User: My target is a nonstructural protein: MKVCYYSIKDNVSGHFGPLVSAINDDVAKREIRSLVSLPDSPFSKYPADYDLYYLGELNDETGTFESDVSFICSLVTVKPLEVIKFEKSDVSDTVQQ

The starting antibody Fv is: VH: EVKLHQSGAELVNPGASVKISCKAPGYNITWFFVEWVKQRPGHGLEWIGEIDPLYGQTNYNEKFKDKATFTADTSSNTAYMQLSSLTSDDSAVYYCAKEDFDYWGQGTTVTVSS VL: DIELTQSPSSMYASLGERVTITCKASQDVYFSLNWFQQKPGKSPKTLIYHAAKLMDGVPSRFSGSGSGQDYSLIISSLEFEDMGIYYCLQDAFKPATFGGGTKLELK

This is the structural model for those sequences.
Amino acid sequence: MKVCYYSIKDNVSGHFGPLVSAINDDVAKREIRSLVSLPDSPFSKYPADYDLYYLGELNDETGTFESDVSFICSLVTVKPLEVIKFEKSDVSDTVQQ
Amino acid sequence: EVKLHQSGAELVNPGASVKISCKAPGYNITWFFVEWVKQRPGHGLEWIGEIDPLYGQTNYNEKFKDKATFTADTSSNTAYMQLSSLTSDDSAVYYCAKEDFDYWGQGTTVTVSS
Amino acid sequence: DIELTQSPSSMYASLGERVTITCKASQDVYFSLNWFQQKPGKSPKTLIYHAAKLMDGVPSRFSGSGSGQDYSLIISSLEFEDMGIYYCLQDAFKPATFGGGTKLELK
């Protein structure tokens, strides 16, 4: 299997944030939708300052990582979710920036 | 390479309804929003709206909110668009597309008899 | 709604010629601009997504460029199979909107 890795780049600082893993770009964008949907998140307040990048993929059978840093989208263009699924009490433990 | 397959052409009477299906074989339709687009000769392309099949969230173009209804069935990996109260202005080719419009369905022609 | 102004609306070009089609958005669309081709009676086929990314299976003679409000589709050397109608579309903001199309015909 291959696991894809992503990061949100803060264009003001120039730094890439924590790794996010997903099976593909579509699922990665879905994860980011949760972040832009939180009203106090910097991603919802200043989405133009942040870009989503693909960083590479890990082959979990061989341990090989193939890096390929490429732009995915501005967070301005990420569709916010109108309803955050279920209780927020457990979301902060599973979602890291 | 996502392949989207739509249901076949429809010939319907004015005032009737039609339901168009869009399947994503080999992919999980809950990974992305499904987009719906109308194309008529001489009128270009118009975005009808979209559905998130995972949560059932819908976003409708205001022009179509009283015309189109989106649903999805995750167990059959299928998104649907129902068009109601059909008139001749609804005769068109309708497309589904994957979010970001990188992949399109083959289209479904709806013909409303006069 | 974001208006996409596509130029030219139609053109004639010779085989081997470099073709440029432009799309101007009424506001910044943050690279969320696609180019697709449609042949008569056929469904849309996306060529370029996110302004400059080439879809798999699309010939390398196609390229996209641009940022902000101004985007271009370039065919470096026109081939007979490239005849058809080309559209831009933006999906940065709702509703998604489409350019008026550019009909490309052989001279």

How does it sit on the target?

Advisor: All structures and outcomes here are computed, by comparing predicted interfaces, rather than measured. HC and LC mark the binder's heavy and light chains, and unmarked residues are the target's. Numbering runs sequentially along each chain.

The HC forms salt bridges with Asp26, Lys29, Arg30, Arg33 and Lys79, and covers Ile23 and Val27. The LC lays aromatic rings against Phe71, Ser74 and Val76 and hydrogen-bonds to the nearby backbone.

User: HC Asp52 pairs with Arg30, and HC Lys98 with Asp26. Would HC Asp52→Glu/HC Lys98→Arg outcompete the starting design?

Advisor: No, it is predicted to lose. HC Arg98 keeps its salt bridge, but HC Glu52 leaves Arg30 for Leu81, and HC Trp31 slips off Ile23 and Val27. Together, the longer side chains may unsettle their neighbours.

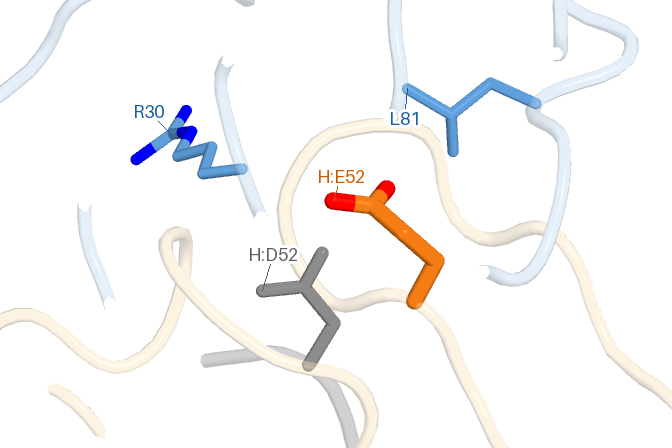
HC Asp52→Glu, with the old side chain gray, the new one orange, and target Arg30 and Leu81 blue. Dashes in these pictures mark polar contacts in a single prediction; the text goes by what most predictions agree on, which may be fewer bonds.

User: HC Leu54 rests on Arg30, and LC Tyr30 on Ser74 and Val76. Should I expect HC Leu54→Ile/LC Tyr30→Ser to leave binding intact, or change it?

Advisor: Expect a change for the worse. Both replacements only graze the target, and the LC loses hydrogen bonds to the Phe71 and Ile72 backbone. Looser packing is the likely cost.

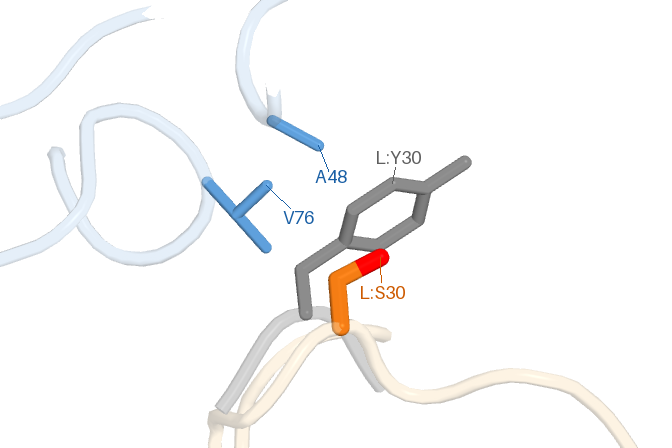
LC Tyr30→Ser near Ala48 and Val76, with the old binder overlaid on the new pose.

User: HC Trp31 covers Ile23 and Val27, while HC Phe33 meets Arg33 and Lys79. Is the interaction likely to be reinforced by HC Trp31→Phe/HC Phe33→Thr?

Advisor: No, it is predicted to stay about the same. HC Phe31 covers the same patch, while HC Thr33 makes little contact. A new bridge from HC Asp52 to Arg33 may offset bridges lost by HC Glu35 and HC Glu99.

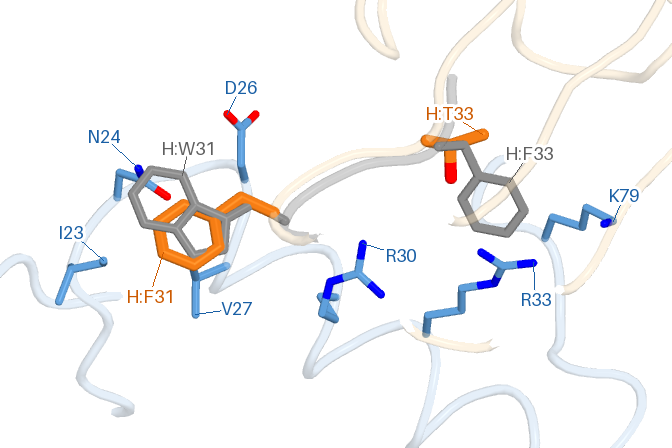
HC Trp31→Phe/HC Phe33→Thr beside Ile23, Val27, Arg33 and Lys79.

User: HC Gln57 hydrogen-bonds to the Pro80 and Glu82 backbone, LC Phe31 touches Phe71, and LC Lys94 grazes Lys79. Would HC Gln57→Glu/LC Phe31→Leu/LC Lys94→Thr beat the current lead?

Advisor: Plausibly not; the predictions are evenly matched. HC Glu57 keeps the Glu82 bond despite their like charges, LC Leu31 still meets Phe71, and LC Thr94 has no steady partner. Apparently enough contact survives.

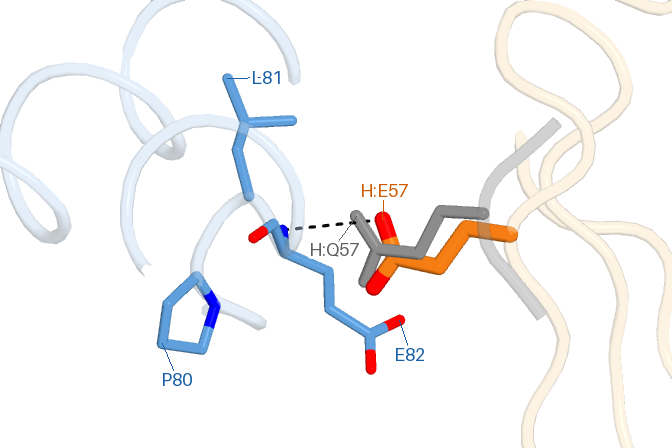
HC Gln57→Glu beside Pro80, Leu81 and Glu82.

User: HC Trp31 lies on Ile23 and Val27, HC Phe32 on Asp26, and HC Asp52 bridges to Arg30. Would HC Trp31→Leu/HC Phe32→Trp/HC Asp52→Glu alter binding?

Advisor: Predicted binding stays intact. HC Leu31 leaves its patch, HC Trp32 stays on Asp26, and HC Glu52 again moves to Leu81, joined by HC Gln57. The Arg30 bridge seems dispensable in this combination.

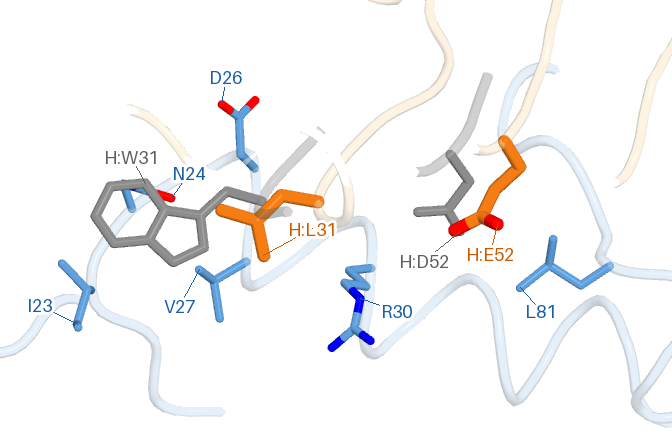
HC Trp31→Leu/HC Asp52→Glu with Ile23, Val27, Arg30 and Leu81.

User: HC Thr30 bonds through its backbone to Arg30, and LC Lys53 bonds to the Phe71 backbone. Would HC Thr30→Val/LC Lys53→Leu reinforce the interaction?

Advisor: No, the modelled interaction is undermined. HC Val30 keeps the backbone bond. LC Leu53 lies against Phe71 while LC Phe31 loses it, so a hydrophobic replacement may merely displace existing packing.

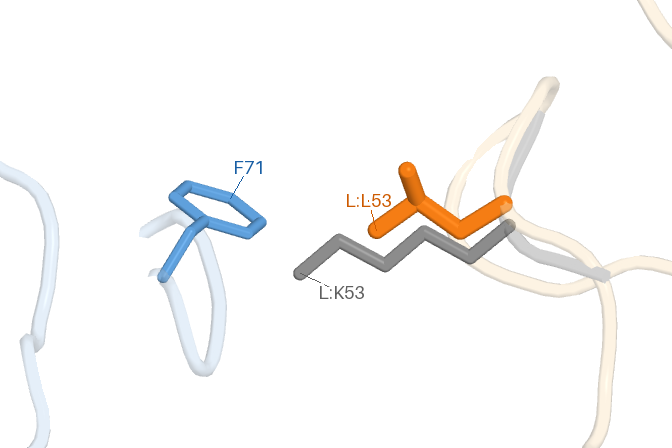
LC Lys53→Leu at Phe71, with the old binder overlaid on the new pose.

User: HC Tyr55 contacts Leu81 and Lys85, HC Asp100 pairs with Lys29, and LC Val29 brushes Thr77. Would HC Tyr55→Asp/HC Asp100→Trp/LC Val29→Tyr outcompete the current lead?

Advisor: No, it is expected to lose. HC Trp100 leans on Lys29, the other new residues find no steady contact, and the binder shifts. Lost tyrosine packing or added bulk could be responsible.

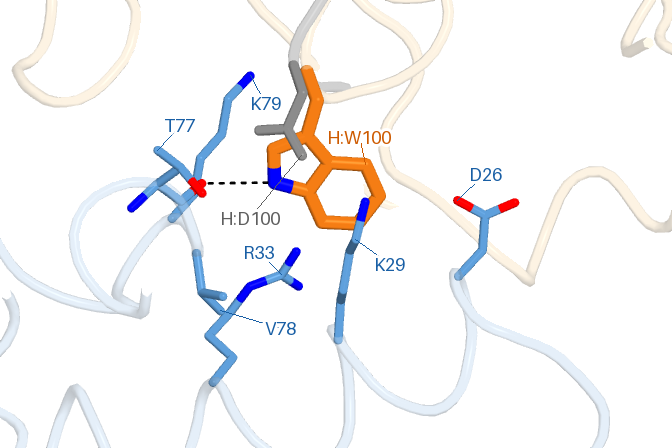
HC Asp100→Trp near Asp26, Lys29 and Arg33, with the old binder overlaid on the new pose.

User: HC Phe33 touches Arg33 and Lys79, and LC Lys53 bonds to the Phe71 backbone. Should HC Phe33→Tyr/LC Lys53→Trp preserve binding or change it?

Advisor: Predicted binding worsens. HC Tyr33 keeps both partners, but LC Trp53 takes Phe71 from LC Phe31 and the pose moves. As with leucine, a hydrophobic residue at LC 53 may disturb its neighbours.

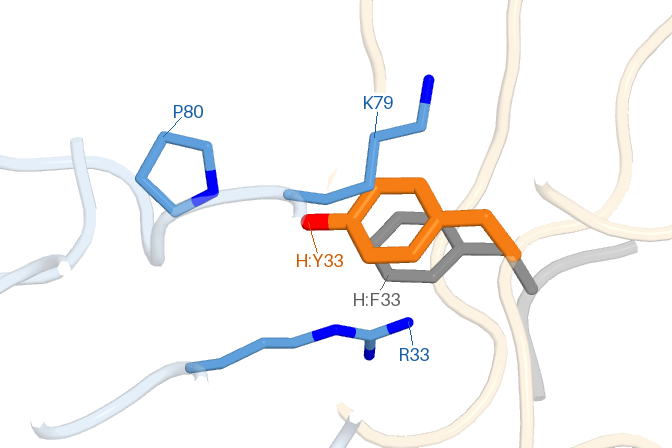
HC Phe33→Tyr beside Arg33, Lys79 and Pro80.

User: LC Phe31 rests on Phe71, and LC His50 bonds to the Ile72 backbone. Is LC Phe31→Lys/LC His50→Ile likely to strengthen the interaction?

Advisor: Yes, it is predicted to, and this variant becomes the current lead. LC Lys31 still lies on Phe71, while LC Ile50 covers Phe71 and Ile72. That hydrophobic pair plausibly suits a branched nonpolar side chain, though neither edit is tested alone.

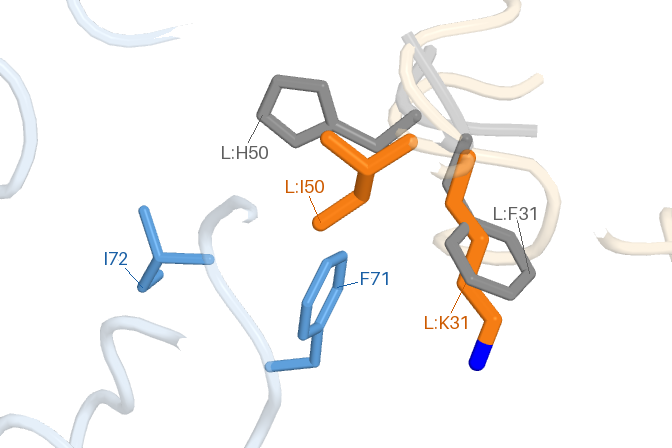
LC Phe31→Lys/LC His50→Ile beside Phe71 and Ile72.

User: HC Phe33 meets Arg33 and Lys79, HC Glu50 pairs with Lys79, and LC Tyr30 covers Ser74 and Val76. Would HC Phe33→His/HC Glu50→Asp/LC Tyr30→Gln beat the current lead?

Advisor: No, it is predicted to lose heavily. The binder cannot be placed reliably, so contacts cannot explain why.

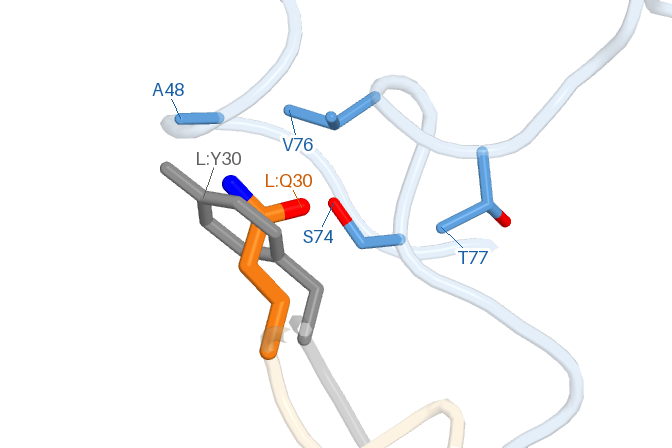
LC Tyr30→Gln near Ser74, Val76 and Thr77, with the variant overlaid on the earlier pose.

User: HC Glu50 bridges to Lys79, HC Asp52 to Arg30 and Arg33, and HC Leu54 touches Arg30. Would HC Glu50→Leu/HC Asp52→Tyr/HC Leu54→Tyr leave binding intact or change it?

Advisor: Expect weaker binding. Both tyrosines lie against Arg30, and HC Tyr52 hydrogen-bonds to Arg33, but HC Leu50 has no steady partner. The rings probably cannot repay so much lost charge pairing.

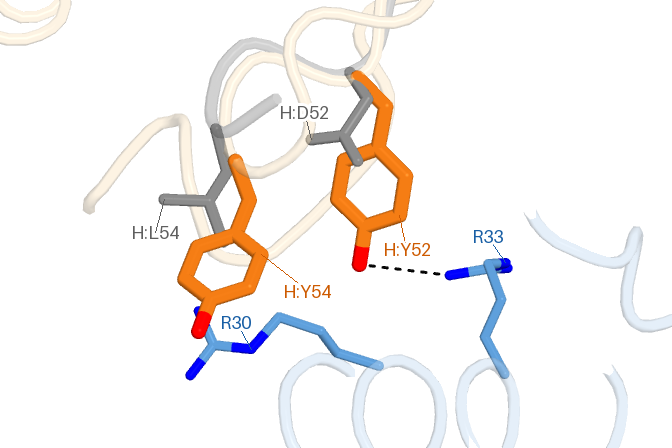
HC Asp52→Tyr/HC Leu54→Tyr beside Arg30 and Arg33.

User: HC Phe33 sits against Arg33 and Lys79, and HC Lys98 pairs with Asp26. Would HC Phe33→Trp/HC Lys98→Arg reinforce the interaction?

Advisor: No, the predicted interaction is severely undermined. No trustworthy pose emerges, so crowding by the larger side chains is only a guess.

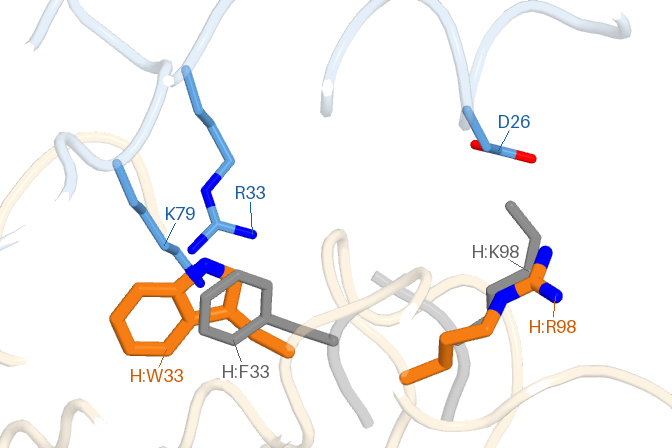
HC Phe33→Trp/HC Lys98→Arg with Asp26, Arg33 and Lys79.

User: HC Asp100 bridges to Lys29 and lies near Asp26, while LC Ser32 touches Thr77. Would HC Asp100→Gly/LC Ser32→Ala outcompete the current lead?

Advisor: Yes, it is predicted to, and it takes over as the current lead. HC Gly100 has no steady contact, and LC Ala32 only brushes Thr77. Relieving repulsion from Asp26 may outweigh the lost bridge, though the edits are not separated.

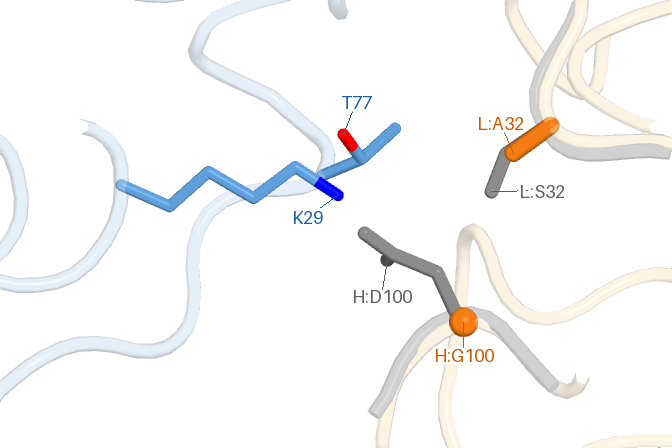
HC Asp100→Gly/LC Ser32→Ala near Lys29 and Thr77.

User: HC Tyr55 rests on Leu81, LC Val29 grazes Thr77, and LC Ala92 grazes Val76 and Thr77. Should I expect HC Tyr55→Trp/LC Val29→Phe/LC Ala92→Val to change binding?

Advisor: Yes, predicted binding is far worse. None of the larger residues makes firm contact. The binder shifts and loses LC packing at Phe71, Ser74 and Val76, suggesting the bulk fits poorly.

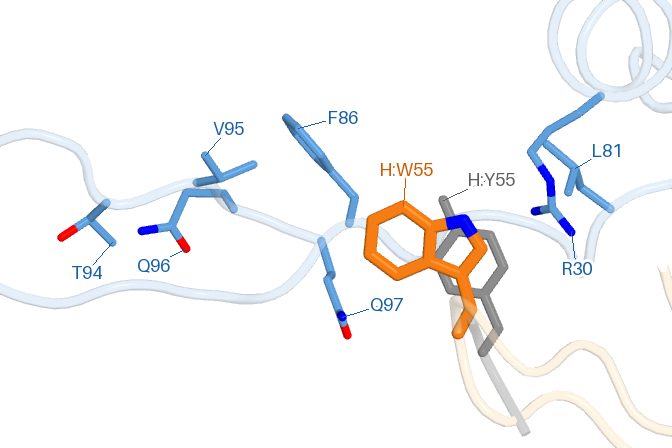
HC Tyr55→Trp with Arg30, Leu81 and Phe86.

User: HC Trp31 covers Ile23 and Val27, while HC Asn59 and LC Lys94 lack steady contacts. Is HC Trp31→Met/HC Asn59→Ala/LC Lys94→Tyr likely to reinforce the interaction?

Advisor: Yes, the modelled interaction strengthens, making this the current lead. HC Met31 keeps the patch, HC Ala59 stays free, and LC Tyr94 lies against Lys79, which loses some HC contacts. A ring may suit that lysine better than another positive charge, but HC Tyr55 also reaches Ile84, and no single edit can take the credit.

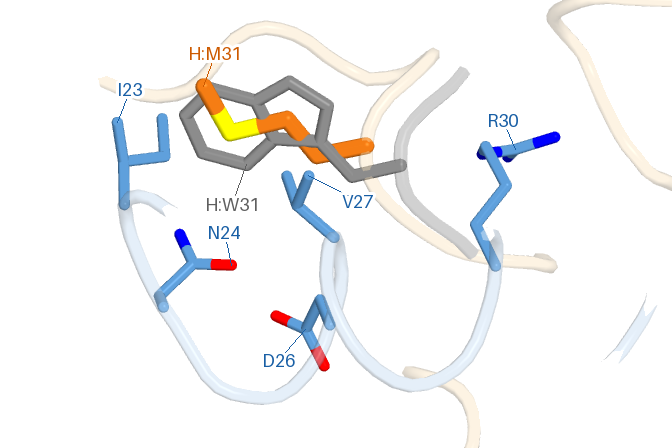
HC Trp31→Met beside Ile23, Asn24 and Val27.

User: HC Met31 touches Ile23 and Val27, and LC Lys31 touches Phe71. Would HC Met31→Gly/LC Lys31→Gly beat the current lead?

Advisor: No, it is expected to lose. HC Gly31 only skims Asp26 and Arg30, and LC Gly31 has no steady contact. Uncovering both hydrophobic patches probably explains the loss.

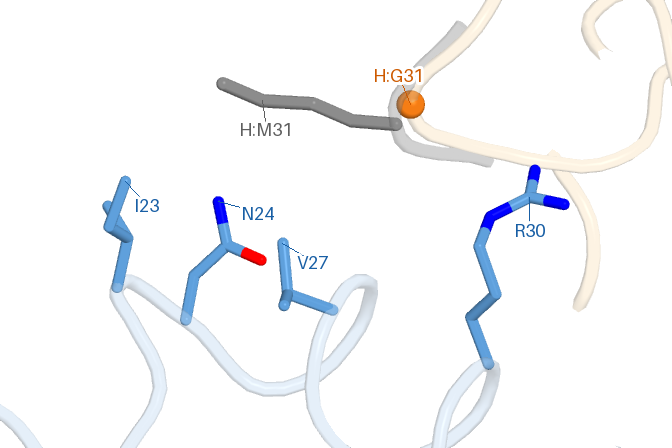
HC Met31→Gly near Ile23, Val27 and Arg30.

User: LC Tyr30 spans Ser74, Val76 and Thr77. LC Asp91 and LC Ala92 bond through their backbones to Lys79, and the alanine also touches Thr77. Would LC Tyr30→Asp/LC Asp91→Gly/LC Ala92→Thr preserve binding or change it?

Advisor: Expect a large change for the worse. The replacements make only glancing contact, and both backbone bonds disappear. These losses apparently outweigh the bridges to Lys79 regained by HC Glu35 and HC Glu50.

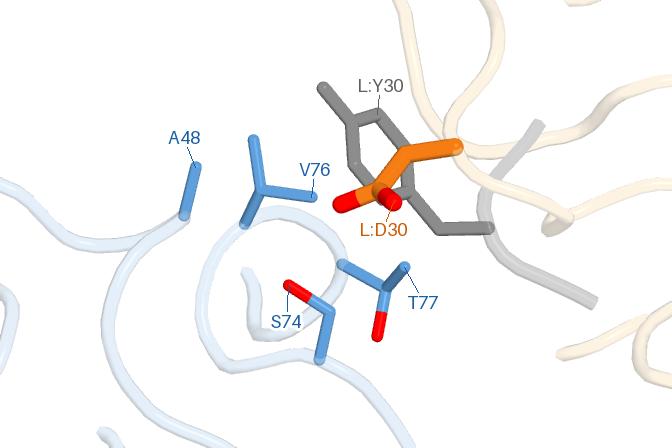
LC Tyr30→Asp near Ala48, Ser74, Val76 and Thr77.

User: Which design comes out best overall?

Advisor: The one carrying HC Trp31→Met/HC Asn59→Ala/HC Asp100→Gly and LC Phe31→Lys/LC Ser32→Ala/LC His50→Ile/LC Lys94→Tyr. It is predicted to bind far better than the start, with a confidently modelled interface.

Its sequence is: VH: EVKLHQSGAELVNPGASVKISCKAPGYNITMFFVEWVKQRPGHGLEWIGEIDPLYGQTAYNEKFKDKATFTADTSSNTAYMQLSSLTSDDSAVYYCAKEGFDYWGQGTTVTVSS VL: DIELTQSPSSMYASLGERVTITCKASQDVYKALNWFQQKPGKSPKTLIYIAAKLMDGVPSRFSGSGSGQDYSLIISSLEFEDMGIYYCLQDAFYPATFGGGTKLELK

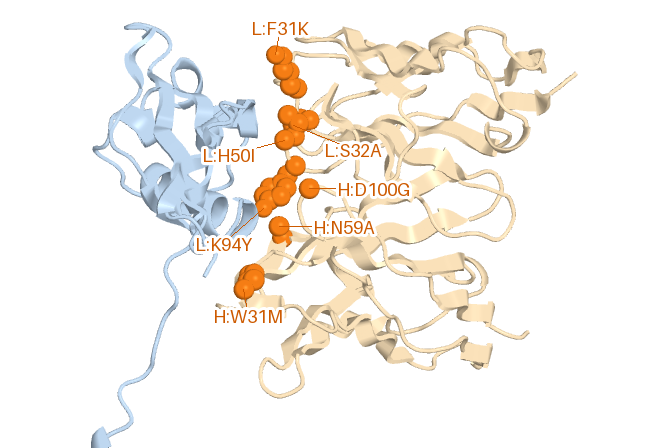
The whole final complex, with the target pale blue, the binder pale orange and side chains that differ from the start as orange spheres.

User: What does this target want from a binder?

Advisor: The predictions favor complementary charges along the target's helix: HC Lys98 for Asp26, HC Asp52 for Arg30 and HC Glu99 for Arg33, with glycine rather than an acid at HC 100. HC Phe33 also meets Arg33, and HC Gln57 bonds to the Pro80 and Glu82 backbone.

Elsewhere they favor packing: a hydrophobic HC 31 on Ile23 and Val27, HC Tyr55 on Ile84, LC Ile50 and the long LC Lys31 side chain on Phe71, and rings at LC 30 and LC 93 on Val76. LC Tyr94 and the backbones of LC 91 and LC 92 hold Lys79.

They disfavor smaller polar residues at LC 30, hydrophobic ones at LC 53, rings at LC 29, arginine at HC 98, glycine at position 31 of both chains, and removing both acids at HC 50 and HC 52. Every variant combines edits, so each single-position preference remains an inference.